The target was a YdhG-like domain-containing protein from the Terrabacteria group.

Target sequence: MEKYNSFEEYIKPQSQRGREMLIELRSLILEAAPNVIESMGYGSPAFDLIPNAKLNDKIMLGGFKNHVSFYPHKDTIKVFKEELIPYKVLESTIQFSYKKDIPKDLVKRMVIHRFNKVNQK

Starting nanobody (VHH), numbered sequentially along the chain: QVQLVESGGGLVQAGGSLRLSCAVSGRTSSIYAMGWFRQAPGKEREFVATIRWSDGTTLYADSVKGRFTISRDTAKNMVFLQMNSLKIEDTALYYCAVIDGPGNGPGVFPDAYDYWGQGTQVTVSS

All structures and effects on binding described here were computed, and none was tested experimentally.

The starting nanobody served as the first template, meaning the best design so far, on which replacements were made and against which they were judged. The first design replaced P with W's smaller aromatic relative H at position 106, and changed D to W at position 111, both in CDR3. P106 had rested against target S44, M60 and Y71, while D111 had hydrogen-bonded to target S69 and Y71 and touched T93. Under these replacements, predicted binding was far worse. No reliable bound arrangement emerged, possibly because the larger rings did not fit.

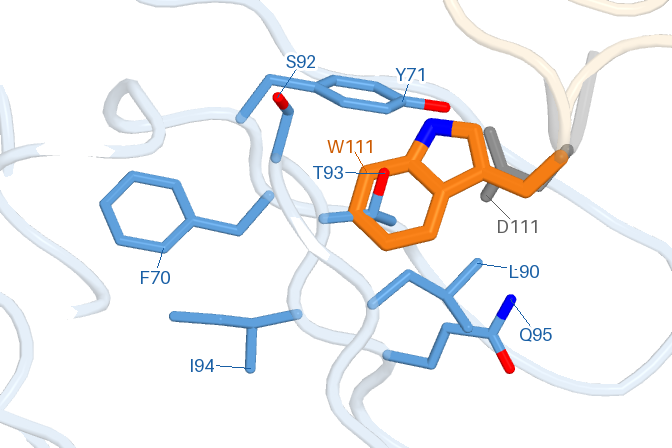
D to W at position 111, overlaid on the template's pose near target Y71, S92 and T93, with the old side chain gray, the new one orange and target residues blue. Each close-up shows one of several predicted models, with close polar atoms joined by dashes; the text goes by what most predictions agree on, which may be fewer bonds.

The next design combined T to I at position 57 in CDR2 with N to G at position 104 and A to L at position 112 in CDR3. T57 had no steady contact, the N104 backbone had hydrogen-bonded to target Y10 and S44, and A112 had grazed target F64. In this variant, the modeled interaction was weakened. The binder could not be placed with confidence. Glycine may have loosened the loop, although its effect was not isolated.

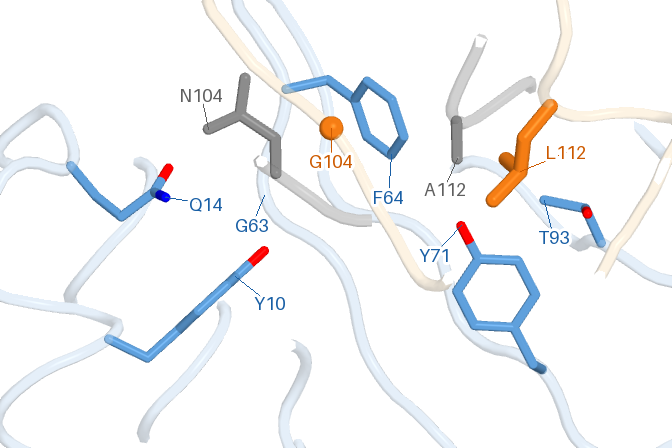
N to G at position 104 and A to L at position 112, with target Y10, G63, F64 and Y71.

G to S at position 105 altered a CDR3 residue that had lightly touched target Y10, S44 and F64. This variant was predicted to engage the target about as strongly as the template did, and it was not carried forward. Serine settled against F64, suggesting room for a small side chain but little benefit from that contact alone.

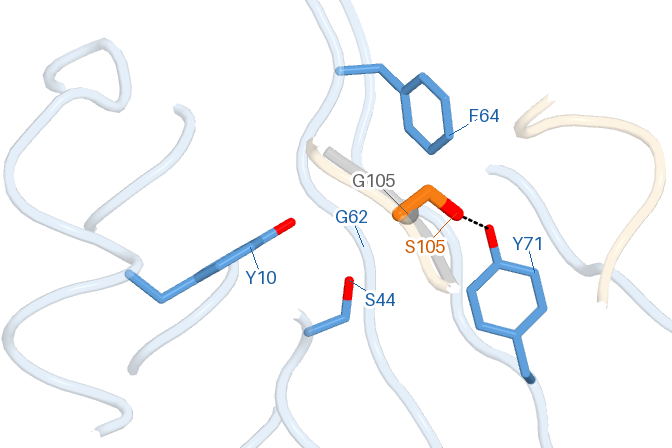
G to S at position 105, with target Y10, S44 and F64.

Another design joined T to P at position 58 in CDR2, G to D at position 105 and D to N at position 111. T58 had no steady partner, G105 had brushed target Y10, S44 and F64, and D111 had bonded to target S69 and Y71. For this variant, predicted affinity fell sharply relative to the template. No dependable complex was obtained. Proline restricts the backbone, aspartate adds a charge and asparagine removes one, so any of the three could have contributed.

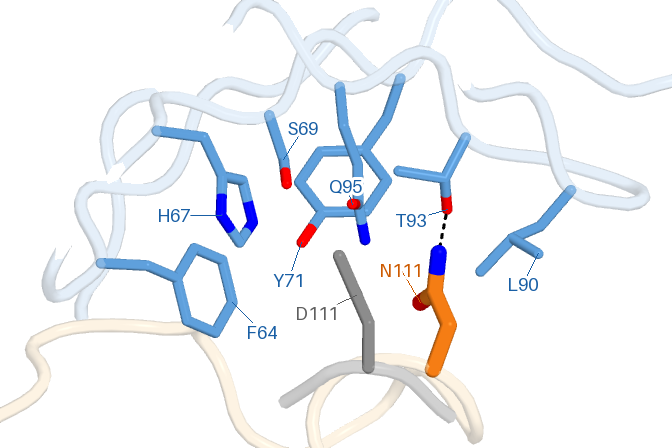
D to N at position 111, with target S69, Y71 and T93.

P to E at position 102, a CDR3 site without steady target contact, was paired with D to S at position 111, the partner of target S69 and Y71. Given this pair, the binder was expected to bind far worse. Its placement became uncertain, perhaps through the loss of aspartate's hydrogen bonds or of proline's rigidity.

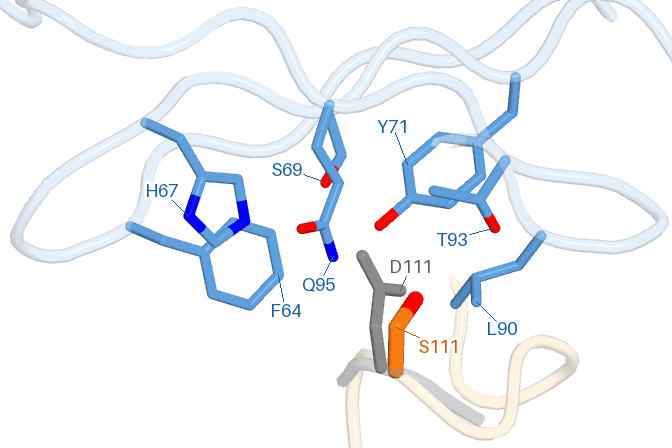
D to S at position 111, overlaid on the template's pose beside target S69, Y71 and T93.

D to S at position 111 was then made alone, removing the carboxylate that had faced target S69 and Y71. Under this replacement, computed binding was far worse, again without a well-defined complex. This change was therefore sufficient for a large loss. Serine is shorter and uncharged, and it probably could not reproduce the hydrogen bonds that aspartate accepted.

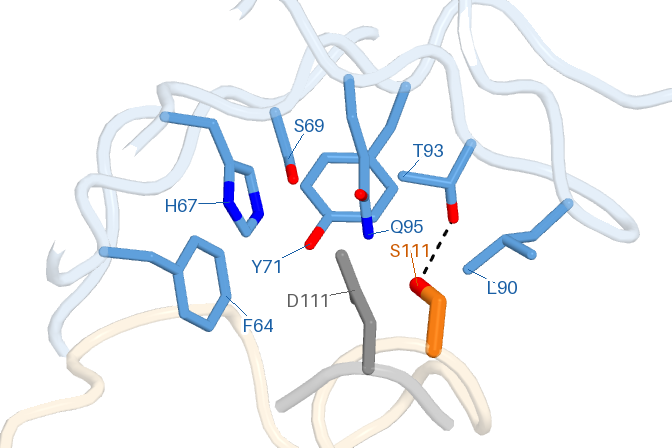
D to S at position 111, with target H67, S69, Y71 and T93.

G to L at position 105 put a branched hydrophobic side chain where glycine had skimmed target Y10, S44 and F64. In this variant, the predicted interaction was greatly weakened, and no trustworthy pose was found. Because serine had been tolerated, limited space was a likelier explanation than a strict need for glycine.

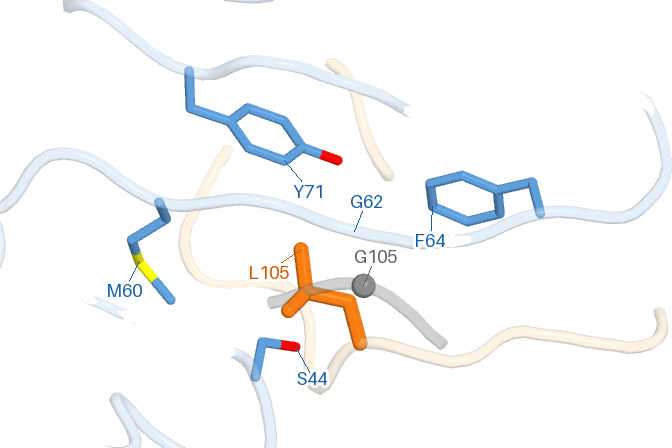
G to L at position 105, with target S44, M60, F64 and Y71.

The following design carried R to W at position 52 and L to M at position 59 in CDR2, plus F to Y at position 109 in CDR3. R52 had grazed target E2, L59 had leaned on target Y42, and F109 had contacted target M60, Y71 and S92. The variant was predicted to engage the target about as strongly as the template, which was retained. W52 and M59 both lay against Y42, while Y109 met target L55, Y71 and S92. The replacements may each have been near neutral, or their effects may have canceled.

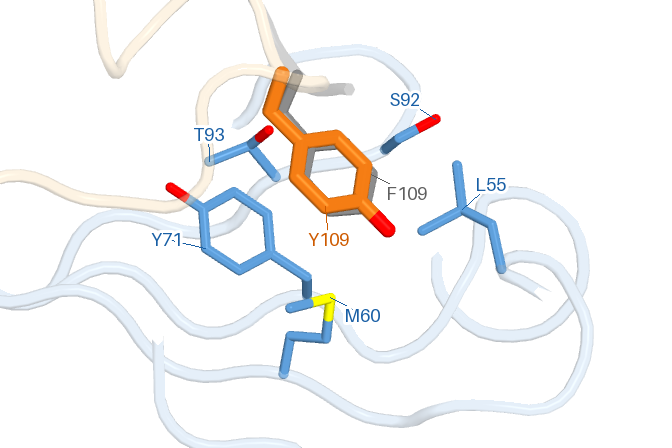
F to Y at position 109, with target L55, M60, Y71 and S92.

G to D at position 105 was next combined with D to S at position 111, altering the light contact near target F64 and the hydrogen bonds to target S69 and Y71. For this variant, computed affinity fell steeply, and the binding geometry was unresolved. S111 alone had already caused a large loss, so the result said little about D105.

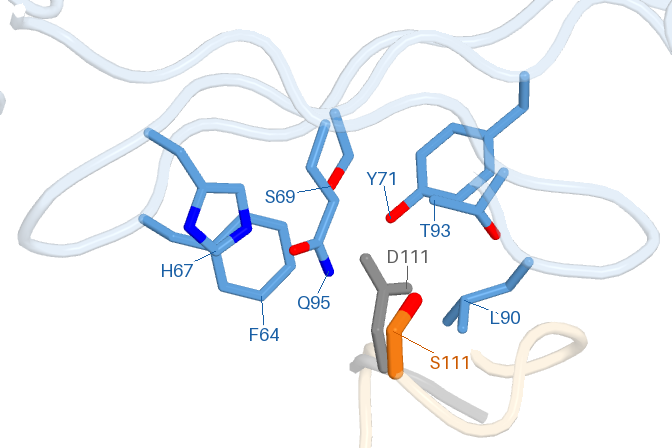
D to S at position 111, superimposed on the template's pose near target F64, S69 and Y71.

L to F at position 59 was tested with A to Q at position 112. L59 had rested on target Y42, and A112 had only just reached target F64. Given these replacements, the binder was expected to bind better, and this design became the template. F59 covered target Y42 and G43, while Q112 lightly touched F64 and Y71. The pose shifted: binder N104 gained packing against target Y10, binder F109 reached target L55, and binder E44 stopped pressing on the like-charged target E91. Binder D111 now hydrogen-bonded to the target backbone from E91 to T93. The flat ring at position 59 plausibly suited the tyrosine and glycine surface, but neither replacement was tested alone.

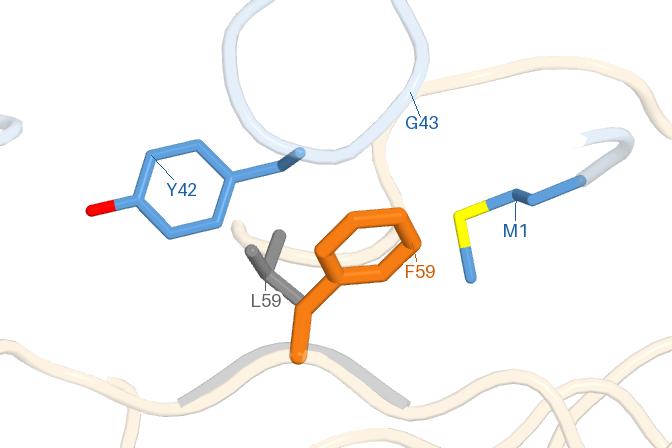
L to F at position 59, with the old binder laid onto the new pose beside target M1, Y42 and G43.

On this template, Y to E at position 32 in CDR1 accompanied P to F at position 106 and F to V at position 109. Y32 had contacted target M1, P106 target S44, M60 and Y71, and F109 target L55, M60, Y71 and S92. Under these replacements, modeled binding was far worse. E32 had no steady partner, F106 lay against target Y42 instead, and V109 merely brushed target S92 and T93. The loss of packing around M60 and Y71 was a likely cause.

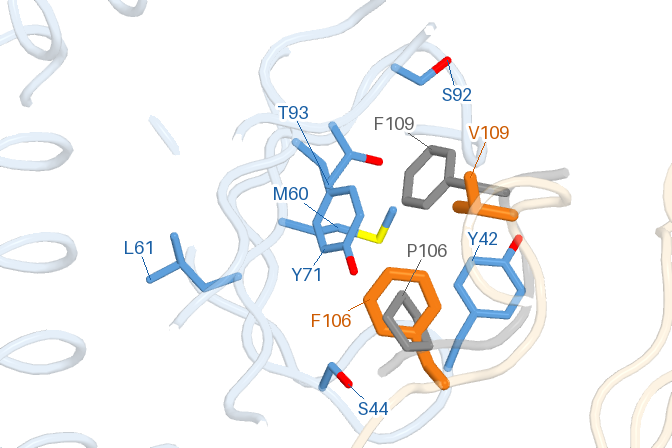
P to F at position 106 and F to V at position 109, with target Y42, M60, Y71 and S92.

P to F at position 106 was also paired with D to N at position 111. P106 had sat against target S44, M60 and Y71, and D111 had bonded to the target backbone at E91, S92 and T93 and to the T93 side chain. In this variant, the computed interaction was severely weakened, with no credible docked structure. Asparagine exchanges an acceptor oxygen for a donor group, which may suit this loop poorly, although the bulk of F106 could also have been responsible.

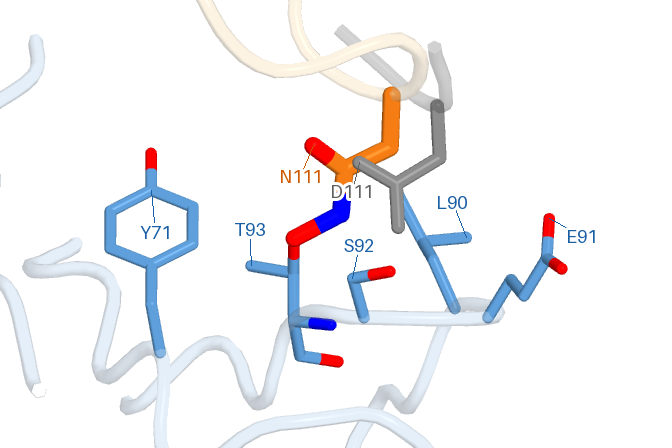
D to N at position 111, with target L90, E91, S92 and T93.

F to Y at position 109 was then made alone, adding a hydroxyl to the ring that had contacted target L55, M60, Y71 and S92. This variant was predicted to engage the target more strongly than the template did, and it took over that role. Y109 kept the same partners. New contacts appeared in CDR2, where binder S54 hydrogen-bonded to target E2, binder D55 touched E2, and binder T57 touched target K3. The hydroxyl may have suited a partly polar environment, but the local contacts did not explain the gain. The earlier design containing Y109 had shown none, so its benefit may have depended on the accompanying residues.

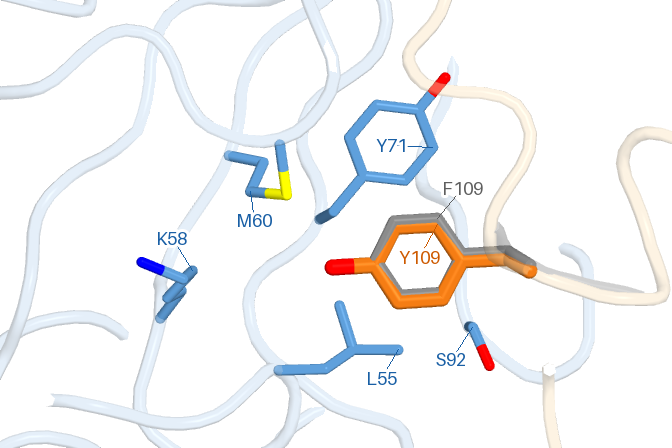
F to Y at position 109, with target L55, K58, M60, Y71 and S92.

The next design comprised T to I at position 57, P to D at position 102 and the reversion Y to F at position 109. T57 had touched target K3, P102 had no steady contact, and Y109 had lain against target L55, M60, Y71 and S92. For this variant, predicted affinity fell relative to the template. I57 reached target E2 and K3, D102 grazed target K65, and F109 kept tyrosine's partners. Binder R52 and S54, however, lost their hydrogen bonds to target Y42 and E2, respectively. The preceding result made the reversion a plausible cause.

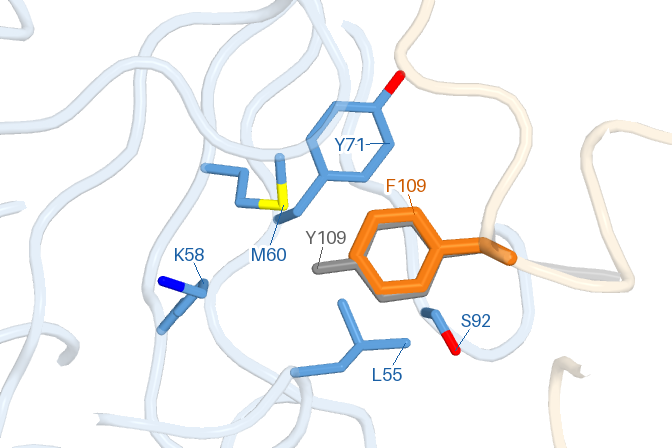
Y to F at position 109, with target L55, M60, Y71 and S92.

G to W at position 105, P to I at position 106 and Q to Y at position 112 were introduced together. G105 and Q112 had made only glancing contacts, including target F64 and Y71, whereas P106 had nestled against target S44, M60 and Y71. Given this set, the binder was expected to bind far worse. Y112 gained packing and hydrogen bonds to target H67, S69 and Q95, but W105 scarcely touched the target and I106 kept only Y71. The pose moved, bringing binder D111 near the like-charged target E91 and separating binder F47 from target L55. Added bulk probably displaced the loop at a cost the new bonds could not repay.

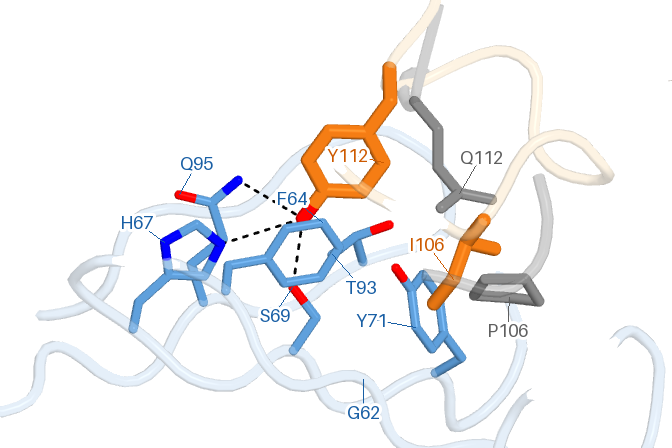
P to I at position 106 and Q to Y at position 112, with target F64, H67, S69, Y71 and Q95.

Another CDR3 design combined G to R at position 101, P to D at position 102 and G to S at position 105. G101 and P102 had no steady contacts, and G105 had skimmed target Y10, S44, F64 and Y71. Under these replacements, predicted binding was better, and the design became the template. S105 rested on F64, while R101 and D102 found no steady target partner. Binder S54 and N104 lost hydrogen bonds to target E2 and Y10, respectively, and binder P106 lost its packing against S44. These contacts did not readily explain the gain, especially as S105 alone had been neutral on the starting template. A change in the loop's preferred shape was one possibility.

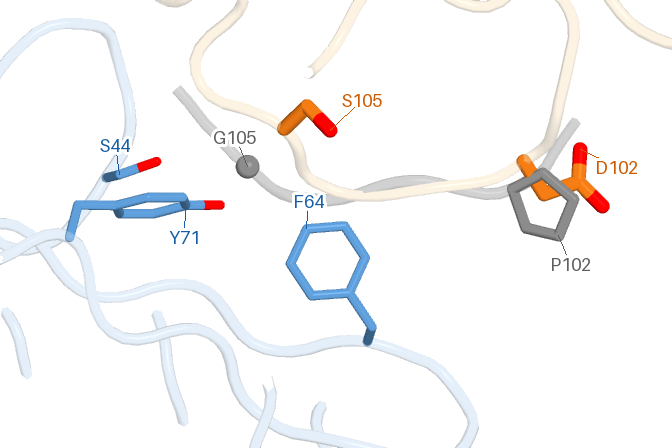
G to S at position 105 and P to D at position 102, with target S44, F64 and Y71.

T to N at position 58 was combined with V to W at position 108 and D to L at position 111. T58 had no steady partner, V108 in CDR3 had contacted target Y42 and L55, and D111 had hydrogen-bonded to target E91, S92 and T93. In this variant, the modeled interaction was greatly weakened, and the binder had no reliable placement. A leucine side chain cannot form those bonds, and tryptophan may have added crowding.

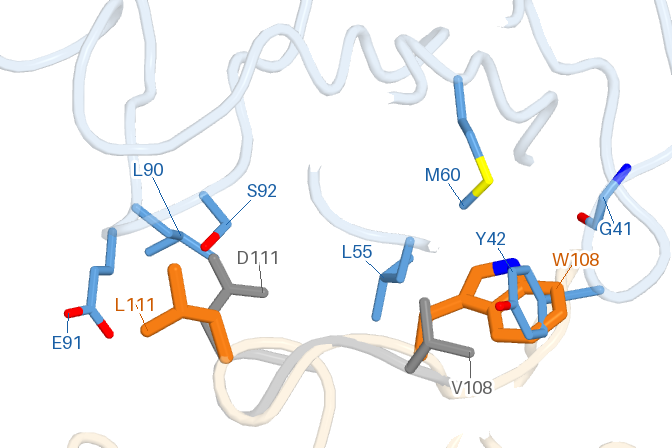
D to L at position 111 and V to W at position 108, overlaid on the template's pose near target Y42, L55, E91 and S92.

The best design overall carried F59, R101, D102, S105, Y109 and Q112. It was predicted to bind far better than the starting nanobody, through a confidently modeled interface.

Final sequence: QVQLVESGGGLVQAGGSLRLSCAVSGRTSSIYAMGWFRQAPGKEREFVATIRWSDGTTFYADSVKGRFTISRDTAKNMVFLQMNSLKIEDTALYYCAVIDRDGNSPGVYPDQYDYWGQGTQVTVSS

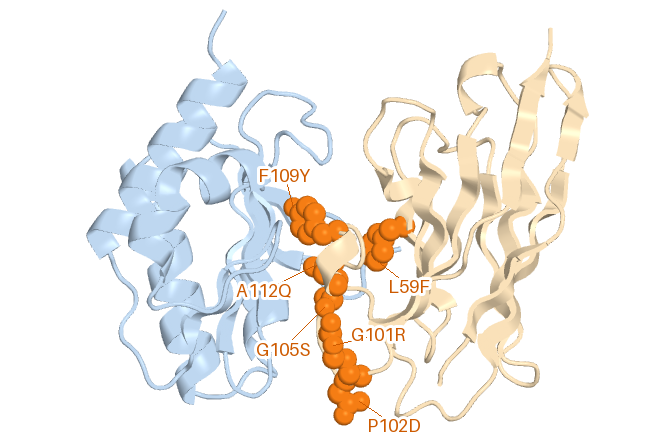
The whole final complex, with the target pale blue, the binder pale orange and side chains that differ from the start shown as orange spheres.

Overall, the predictions favored a binder that gripped this target mainly through CDR3. They favored aspartate at position 111, hydrogen-bonded to the target loop from E91 to T93, and every design that replaced it fared far worse. Packing came from a compact P106 against target M60 and Y71, V108 against target Y42 and L55, and an aromatic residue at position 109, preferably tyrosine, against target L55, M60, Y71 and S92. Position 105 suited a small residue, glycine or serine, beside target F64. Binder N104 and Q112 added hydrogen bonds to the target G63 backbone and to Y71, respectively.

Outside CDR3, the favored design placed an aromatic F59 on target Y42 and G43, with binder R52 bonded to the Y42 backbone. Its framework contributed F47 against target Y42 and L55, D62 against target K54, and a salt bridge from E44 to target K74. The predictions argued most directly against removing the carboxylate at position 111 or adding bulk at position 105. They also disfavored larger residues at positions 106 and 108 and a small one at position 109, although those were examined only alongside other replacements.